# Substitutions in a nanobody modelled against a DUF2294 protein

The target is a DUF2294 domain-containing protein from an unclassified member of the Leptolyngbyaceae, and the sequence used may be one domain of it.

Target sequence: MSQSEQTIGQLERDLSQRLQALYRHRLGHRIGKVTCQMFEQKLAIVLEDSLTLPEQLIIEDGCSKLADEVHDQIERLLQPEIKSLIEEIFEVEVVDLLTDAKLETGRTGMIAVLDKIPEVRNPDAIPKVNRKKAVT

Starting binder, a 117-residue nanobody (VHH): EVQLVESGGGLVQTGGSLRLSCTASGSISTFFLLGWYRQVPGTQYELVAGIFSNGNTAYEDSVKGRFTISRDNAKNTLYLQMNSLKPEDTGMYYCAGHVLLLQSVSWGQGTQVTVSS

In silico complex, binder last:
Amino acid sequence: MSQSEQTIGQLERDLSQRLQALYRHRLGHRIGKVTCQMFEQKLAIVLEDSLTLPEQLIIEDGCSKLADEVHDQIERLLQPEIKSLIEEIFEVEVVDLLTDAKLETGRTGMIAVLDKIPEVRNPDAIPKVNRKKAVT
Amino acid sequence: EVQLVESGGGLVQTGGSLRLSCTASGSISTFFLLGWYRQVPGTQYELVAGIFSNGNTAYEDSVKGRFTISRDNAKNTLYLQMNSLKPEDTGMYYCAGHVLLLQSVSWGQGTQVTVSS
């Protein structure tokens, strides 16, 4: 099916499902809820329950600095594949992928900055920041 | 599955040294993270040192500068050199290997380290 025949919501849901599959396939980890929201040329992503078994074990002892290092190593494995998934699904180039995690709550947040707005059936449904102030 | 067996624990005085070994039944290069955990009975496990598949190492702050993790892939053996030991280092030390694809941890049986004052 051509991407231009899909809605932005369909692409967002597809990304959510494929992120869950990526974590399962690469890390053997079942993440929780995935929230994906496109706005302008950006994609916001939140992963619930994103901590892997090594990270969970380390955090239980309160050593947050070592847990951060383990998380960073896991992120280095995933970032190229997450970038590729976004590029494949939305048919765009990812200019930046910004990621951070709150290990105490198990959330990972990401912002992907894209090179263009994806071609979709419902482009007006993509939220926009009001960029025209006081047009005279 | 890879089996892990620790050795080298024992009783040592404060300021002493021990070297722990962990021998694997197969290739240790398959582990994303291979590390040493310790536990005092009734407490949680604490990862004290880890070595990643890319060779990077990380240490818990209280052992940094005193402990050194290393591996010999040809011998399928992980090491922990423990220097300047303190009574707070007393515990059961476990070798553990993390395989990300399986979301699994292989654990050894543990070796006791006791540091007397």
């Amino acid at each position: 099916m051509s991407q231009s025949e899909q809605t932005i919501g369909q692409l967002e849901r597809d990304l959510s499902q494929r992120l869950q599959a990526l974590y399962r396939h690469r890390l053997g980890h079942r993440i929780g809820k995935v929230t994906c929201q496109m706005f302008e040329q950006k994609l916001a992503i939140v992963l619930e329950d994103s901590l892997t078994l090594p990270e969970q074990l380390i955090i239980e002892d309160g050593c947050s600095k070592l847990a951060d290092e383990v998380h960073d190593q896991i992120e280095r494995l995933l970032q190229p594949e997450i970038k590729s998934l976004i590029e494949e699904i939305f048919e765009v180039e990812v200019v930046d992928l910004l990621t951070d995690a709150k290990l105490e709550t198990g959330r990972t947040g990401m912002i992907a900055v894209l090179d263009k707005i994806p071609e979709v059936r419902n482009p007006d449904a993509i939220p926009k920041v009001n960029r025209k102030k006081a047009v005279t | 599955e890879v089996q892990l067996v620790e050795s080298g624990g024992g009783l040592v005085q404060t300021g002493g040294s021990l070297r722990l070994s962990c021998t694997a039944s197969g290739s240790i290069s398959t582990f994303f993270l291979l590390g040493w955990y310790r536990q005092v009975p009734g407490t949680q496990y604490e990862l004290v040192a880890g070595i990643f598949s890319n060779g990077n190492t990380a240490y818990e702050d209280s052992v940094k500068g005193r402990f050194t993790i290393s591996r010999d892939n040809a011998k399928n053996t992980l090491y922990l050199q423990m220097n300047s030991l303190k009574p707070e280092d007393t515990g059961m030390y476990y070798c553990a290997g993390h395989v990300l694809l399986l979301q699994s941890v292989s654990w050894g049986q543990g070796t006791q380290v006791t540091v007397s004052s």

The site considered is mostly helical, drawing on target residues H25 to G28 and parts of the stretch from T52 to L77. Numbering is sequential along each chain and follows no antibody scheme. All structures and effects described here come from computational prediction, and none is measured.

## Round 1: F52I/H98R

Introducing F52I/H98R into the starting binder decreases its predicted affinity for the target. The substitutions remove an aromatic ring from CDR2 and add a long, positively charged side chain to CDR3. Neither the starting design nor the variant can be placed reliably on the target, so contacts cannot explain the decline.

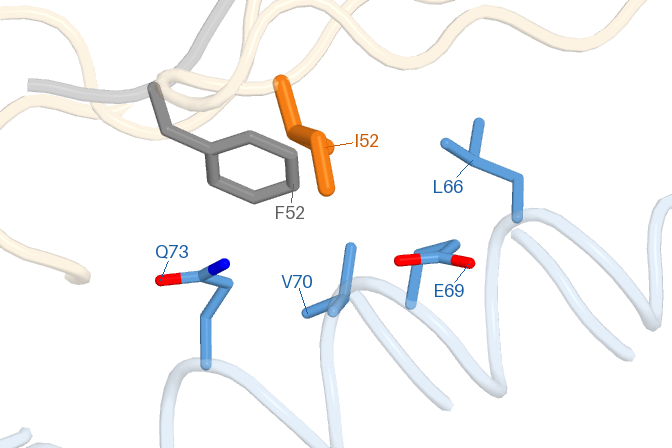
F52I is shown with target L66, E69, V70 and Q73, with the old side chain gray, the new one orange and target residues blue. Each close-up shows one of several predicted models, with close polar atoms joined by dashes; the description keeps to bonds found in a majority of the models.

## Round 2: F32M/Y59L

The modelled interaction with the target suffers in the F32M/Y59L variant. Aromatic residues in CDR1 and CDR2 give way to more flexible apolar ones. The binding geometry is uncertain both before and after, which leaves the cause open.

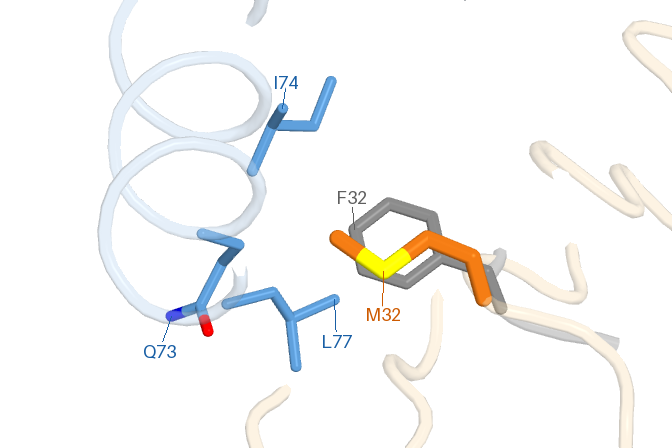
F32M is shown with target Q73, I74 and L77.

## Round 3: F52H/L100Y

The F52H/L100Y variant is assessed next, and its predicted binding is weaker than that of the starting design. CDR2 receives a more polar ring and CDR3 a bulkier side chain, again with no dependable contacts to interpret. The starting sequence remains the best design so far.

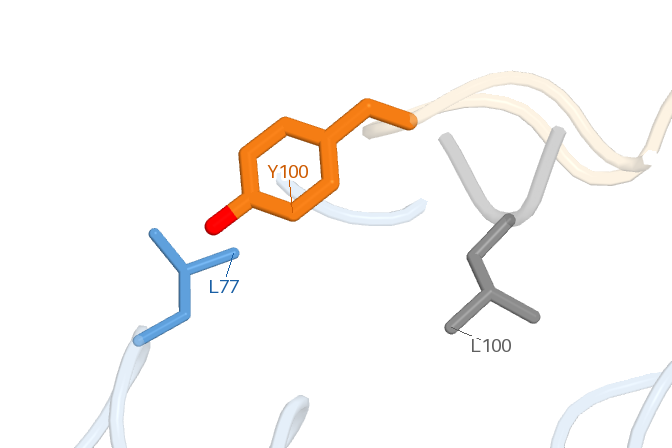
L100Y is shown with target L77, with the old binder superimposed on the new pose.

## Round 4: H98V

Introducing H98V increases the binder's predicted affinity. The nanobody now adopts a defined pose, in which V98 of CDR3 rests against target P54. A compact apolar side chain probably suits the proline ring better than the larger, more polar histidine does. As the only change, H98V accounts for the gain, and it is carried forward.

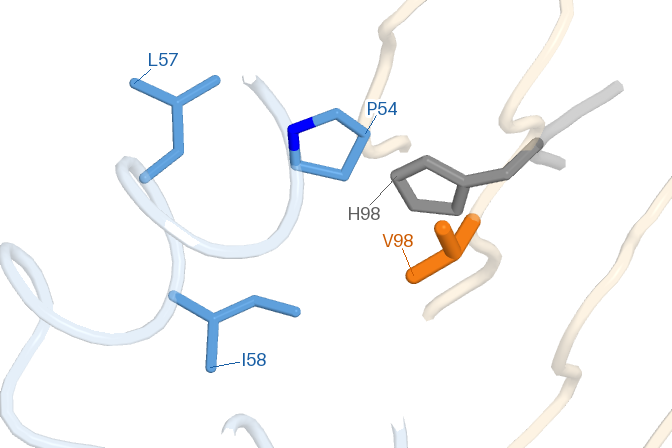
H98V is shown with target P54, L57 and I58.

## Round 5: F32L/L33Y

With F32L/L33Y added to the H98V design, the computed interaction suffers greatly. Beforehand, F32 in CDR1 lies against target V70, Q73 and I74, while its neighbour L33 grazes target L66 and V70. The variant has no reliable placement. Leucine may cover this helix less fully than phenylalanine, or tyrosine may crowd it, and the pair does not separate these possibilities.

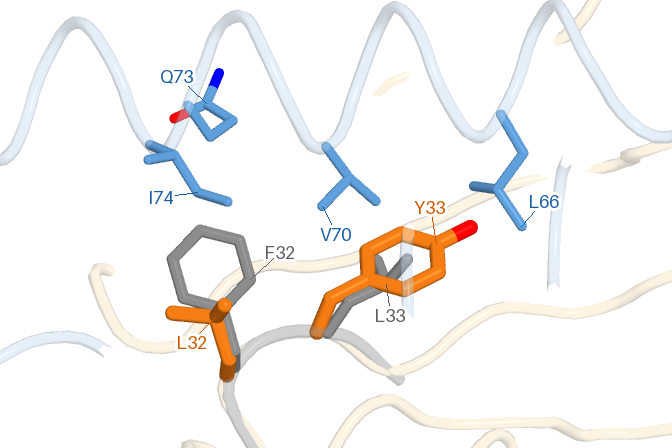
F32L/L33Y is overlaid on the earlier design's pose, with target L66, V70, Q73 and I74.

## Round 6: L100V/L101K

For the L100V/L101K variant, predicted binding is far weaker than that of the best design so far. Both CDR3 leucines contact target L27, and binder L100 also reaches target P54 and I74. Shortening one and giving the other a charge plausibly disrupts this hydrophobic cluster, and the pose becomes uncertain.

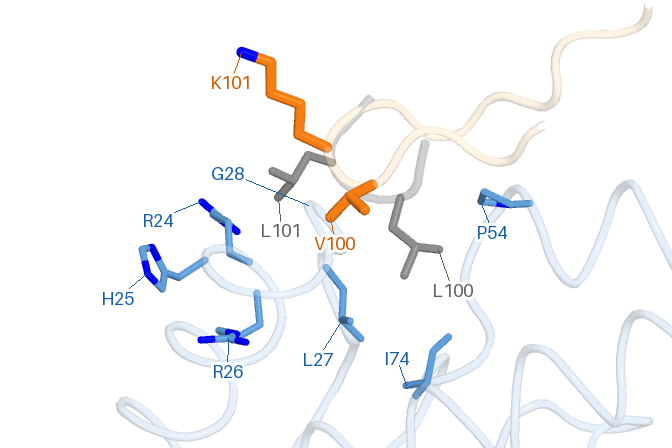
L100V/L101K is overlaid on the earlier design's pose, with target R24 to G28, P54 and I74.

## Round 7: N54R/L100F

Introducing N54R/L100F decreases predicted affinity. Binder N54 in CDR2 has only a marginal contact with target Q73, whereas binder L100 sits among target L27, P54 and I74. Neither replacement can be located with confidence. Phenylalanine preserves hydrophobicity, so its shape may be the difficulty, although the arginine could equally be responsible.

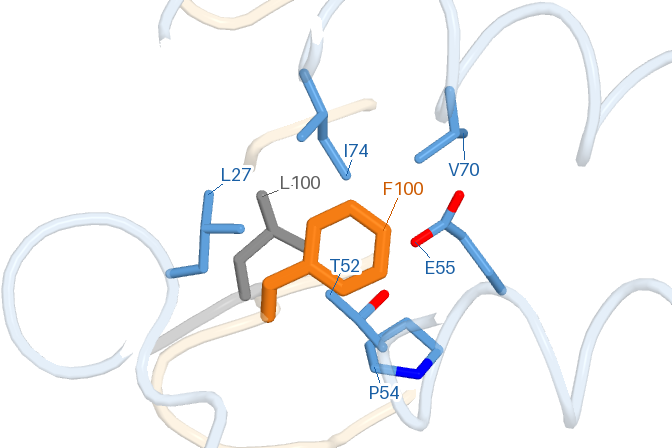
L100F is overlaid on the earlier design's pose, with target L27, T52, P54 and I74.

## Round 8: F52E/N56H

The modelled interaction between the target and the F52E/N56H variant suffers severely. In CDR2, F52 lies against target E69 and Q73, and N56 just brushes that glutamine. The variant lacks a settled pose. A glutamate at binder position 52 removes the ring and would bring negative charge near target E69, a likely but unisolated cause.

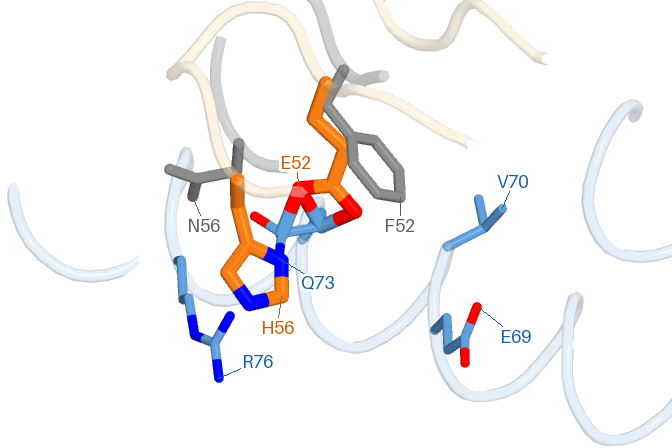
F52E/N56H is shown with target E69, V70, Q73 and R76.

## Round 9: Q103V/V105Y

The Q103V/V105Y variant is predicted to bind much more weakly than the best design so far. In CDR3, Q103 hydrogen-bonds to the backbone of target L27 and L53 and contacts target G28, H29, L53 and P54. Binder V105 meets target P54 and I58. Valine cannot make side-chain hydrogen bonds and tyrosine needs more room, so either substitution might explain why no clear pose remains.

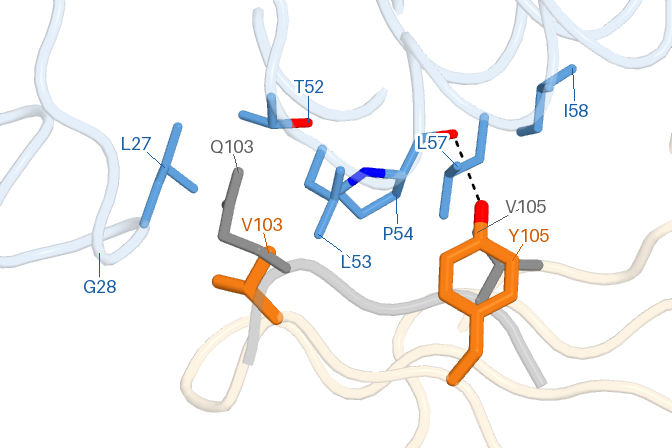
Q103V/V105Y is shown with target L27, L53, P54, L57 and I58.

## Round 10: N56P/L100D

Introducing N56P/L100D sharply decreases computed affinity. Aspartate would put a charge where binder L100 meets the apolar target residues L27, P54 and I74, which is probably costly. Proline replaces a residue that only skims target Q73, but it may also distort the CDR2 backbone. The variant's own contacts cannot be assigned.

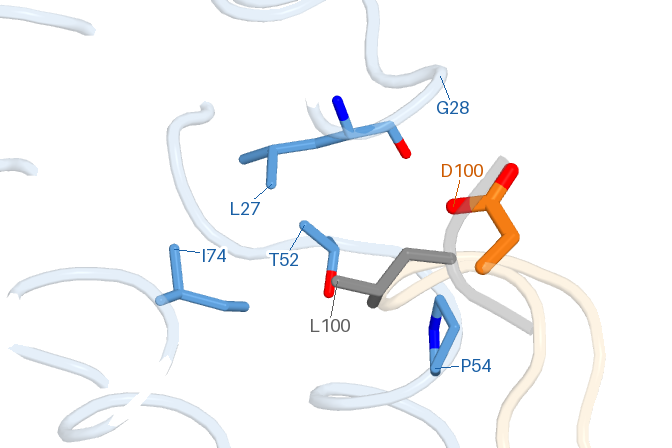
L100D is overlaid on the earlier design's pose, with target L27, G28, T52, P54 and I74.

## Round 11: N56W/V98W

In the N56W/V98W variant, the predicted interaction suffers. Tryptophans replace binder N56, at the edge of target Q73, and binder V98, which rests on target P54, and the pose loses definition. This fits a preference for a small residue at position 98, although the CDR2 substitution may contribute.

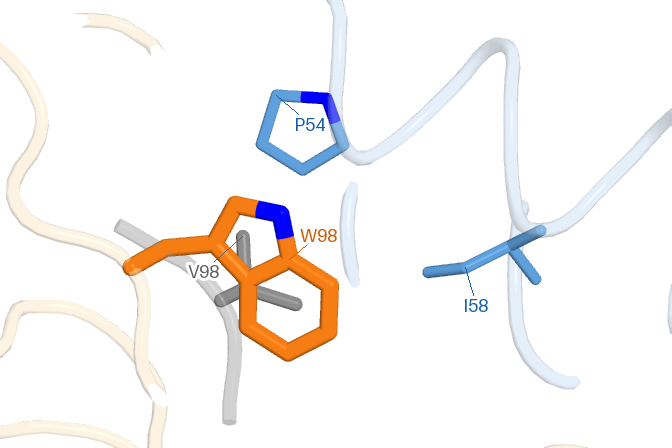
V98W is shown with target P54 and I58.

## Round 12: F32D/Q103T

This round assesses F32D/Q103T, whose modelled binding is far weaker than that of the best design so far. Aspartate removes the CDR1 ring that covers target V70, Q73 and I74. Threonine in CDR3 can form hydrogen bonds but may be too short to reach the backbone of target L27 and L53. No trustworthy pose is available to distinguish these effects.

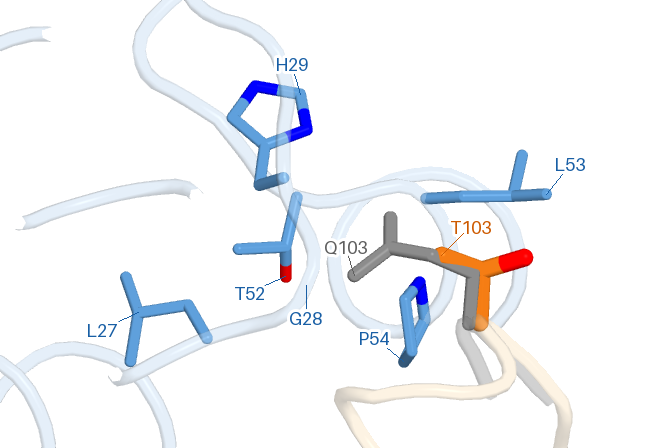
Q103T is overlaid on the earlier design's pose, with target L27 to H29 and T52 to P54.

## Round 13: F52L/L100Y

Introducing F52L/L100Y greatly decreases predicted affinity. The binder gives up the ring facing target E69 and Q73 and gains a larger, hydroxyl-bearing residue where leucine meets target L27, P54 and I74. Its placement becomes unreliable, suggesting that shape matters at one or both positions. The H98V design remains the best design so far.

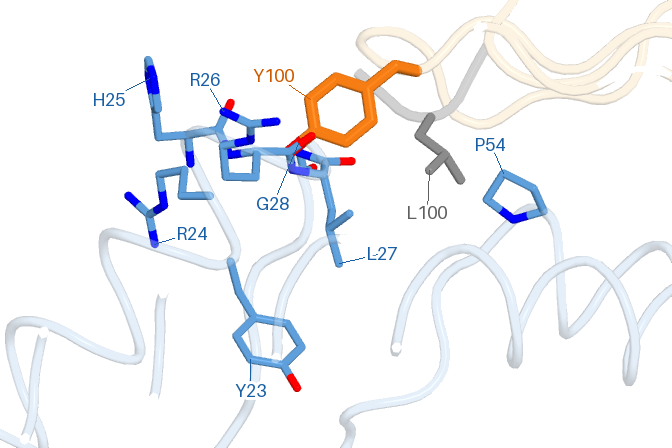
L100Y is overlaid on the earlier design's pose, with target Y23 to G28 and P54.

## Round 14: L101P/L102F

The computed interaction between the target and the L101P/L102F variant benefits. In CDR3, P101 keeps the contact that leucine makes with target L27. Whereas L102 has no persistent partner, F102 lies against target L27, T52, P54 and I74, and its backbone hydrogen-bonds to that of L27. The ring plausibly fills this largely apolar patch while proline stiffens the loop, though neither substitution is tested alone.

The pose also shifts. Binder D61 gains packing and a salt bridge with target K65, and binder L100 moves from target I74 to L77. Binder Y37 leaves target L66, and binder Q103 loses its hydrogen bond to target L27. Both substitutions are carried forward with H98V.

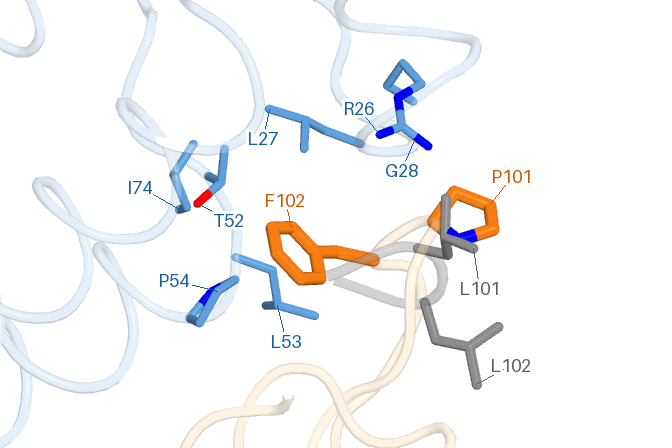
L101P/L102F is shown with target R26 to G28, T52 to P54 and I74.

## Round 15: T30S/F102L

For T30S/F102L, predicted binding is far weaker than that of the H98V/L101P/L102F design. T30 in CDR1 has no stable contact with the target, while binder F102 engages target L27, T52, P54 and I74. The variant cannot be positioned with confidence. Loss of the ring is the likelier cause, but an indirect effect of T30S is not excluded.

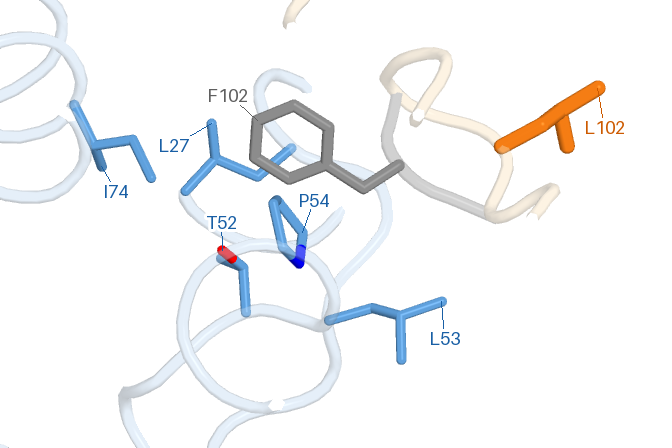
F102L is shown with target L27, T52, L53, P54 and I74.

## Round 16: N54D/A58L

Introducing N54D/A58L greatly increases predicted affinity. In CDR2, A58 scarcely reaches target L66, whereas L58 packs against both L66 and E69. Binder N54 hydrogen-bonds to target Q73 in the preceding design, and D54 retains only a glancing contact. The added apolar surface of leucine is therefore the more evident explanation, although the pair is not separated.

Elsewhere, binder Y37 gains contact with target L57, and binder E60 with target L66. Binder D61 stops packing against target K65 but keeps the salt bridge, and binder K64 approaches the same lysine, a potentially repulsive pairing. Both substitutions are carried forward.

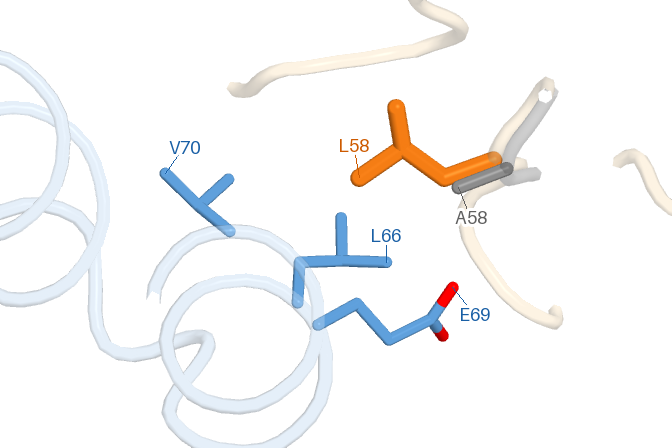
A58L is shown with target L66, E69 and V70.

## Round 17: L58E/S104P

With L58E/S104P, the modelled interaction suffers heavily. Glutamate replaces the leucine lying on target L66 and E69, probably sacrificing hydrophobic contact and repelling E69. S104 in CDR3 makes only a faint contact with target L53, but proline there could reshape the loop. The variant has no well-defined pose.

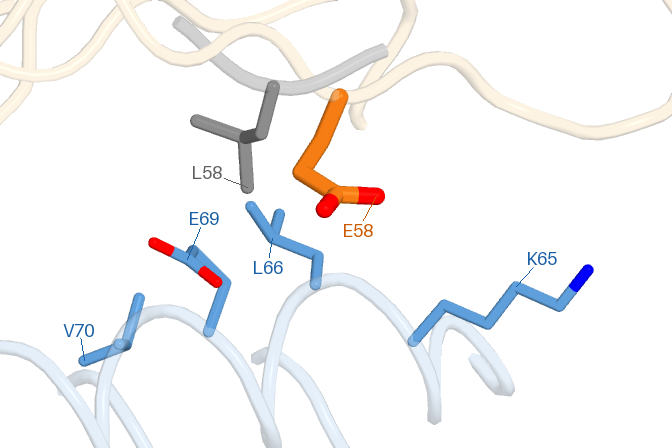
L58E is shown with target K65, L66, E69 and V70.

## Round 18: T30S/F102L

The T30S/F102L pair is assessed here in the design carrying N54D/A58L, and predicted binding is again far weaker than that of the best design so far. This time the contacts can be compared. Binder position 30 has no steady partner with either residue. Binder L102 keeps the backbone hydrogen bond to target L27 and the packing with L53 and P54, but lacks the ring's packing with L27, T52 and I74.

Binder L47, L58 and L100 also lose contact with target I58, E69 and L77, respectively. These changes suggest that F102 helps seat the wider interface, although T30S again accompanies its removal.

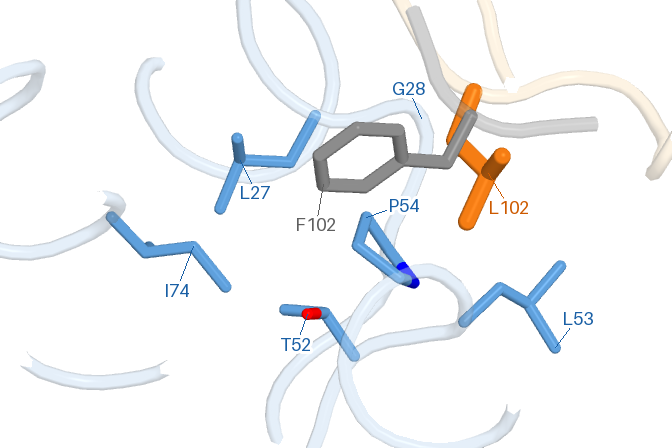
F102L is shown with target L27, G28, T52 to P54 and I74.

## The final design

The best design overall is that of round 16, N54D/A58L/H98V/L101P/L102F. It is predicted to bind far better than the starting design, and its interface is modelled with moderate confidence.

Final sequence: EVQLVESGGGLVQTGGSLRLSCTASGSISTFFLLGWYRQVPGTQYELVAGIFSDGNTLYEDSVKGRFTISRDNAKNTLYLQMNSLKPEDTGMYYCAGVVLPFQSVSWGQGTQVTVSS

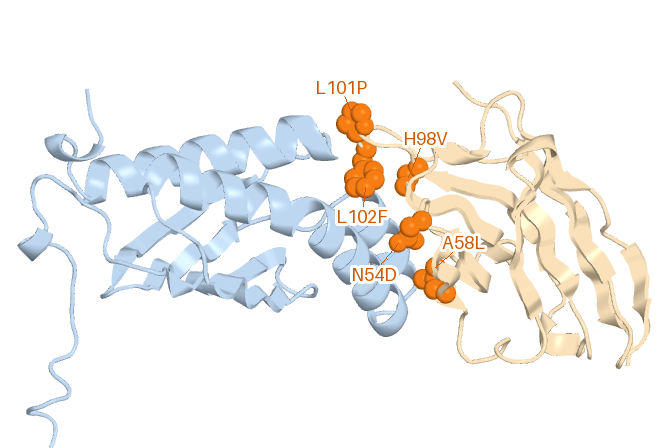
The whole final complex is shown with the target pale blue, the binder pale orange and side chains that differ from the start as orange spheres.

## What the target wants from a binder

The predictions favor a hydrophobic CDR3 fitted around target L27 and P54. Binder position 98 is best served by a small apolar residue, with valine on target P54. Position 102 appears to need an aromatic ring spanning target L27, T52, L53, P54 and I74. Around it, binder P101 contacts target L27, binder L100 bridges target L27 and L77, and binder V105 meets target L53 and L57.

Along the target helix that includes L66 to I74, the favored design places the binder's F32 ring on Q73 and I74, its F52 ring on V70 and Q73, and its aliphatic L58 on L66 and E69. The framework also contributes: binder Y37 and L47 together cover target L57, I58 and L66, and the acidic binder D61 pairs with target K65.

The predictions disfavor variants that put charge at binder positions 32, 52, 58, 100 or 101, add bulk at 33, 98, 100 or 105, or replace the phenylalanines at 32, 52 or 102, even with leucine. These cautions rest on paired substitutions, so each is an inference. Together they suggest that this site favors apolar side chains closely matched in size and shape to each position.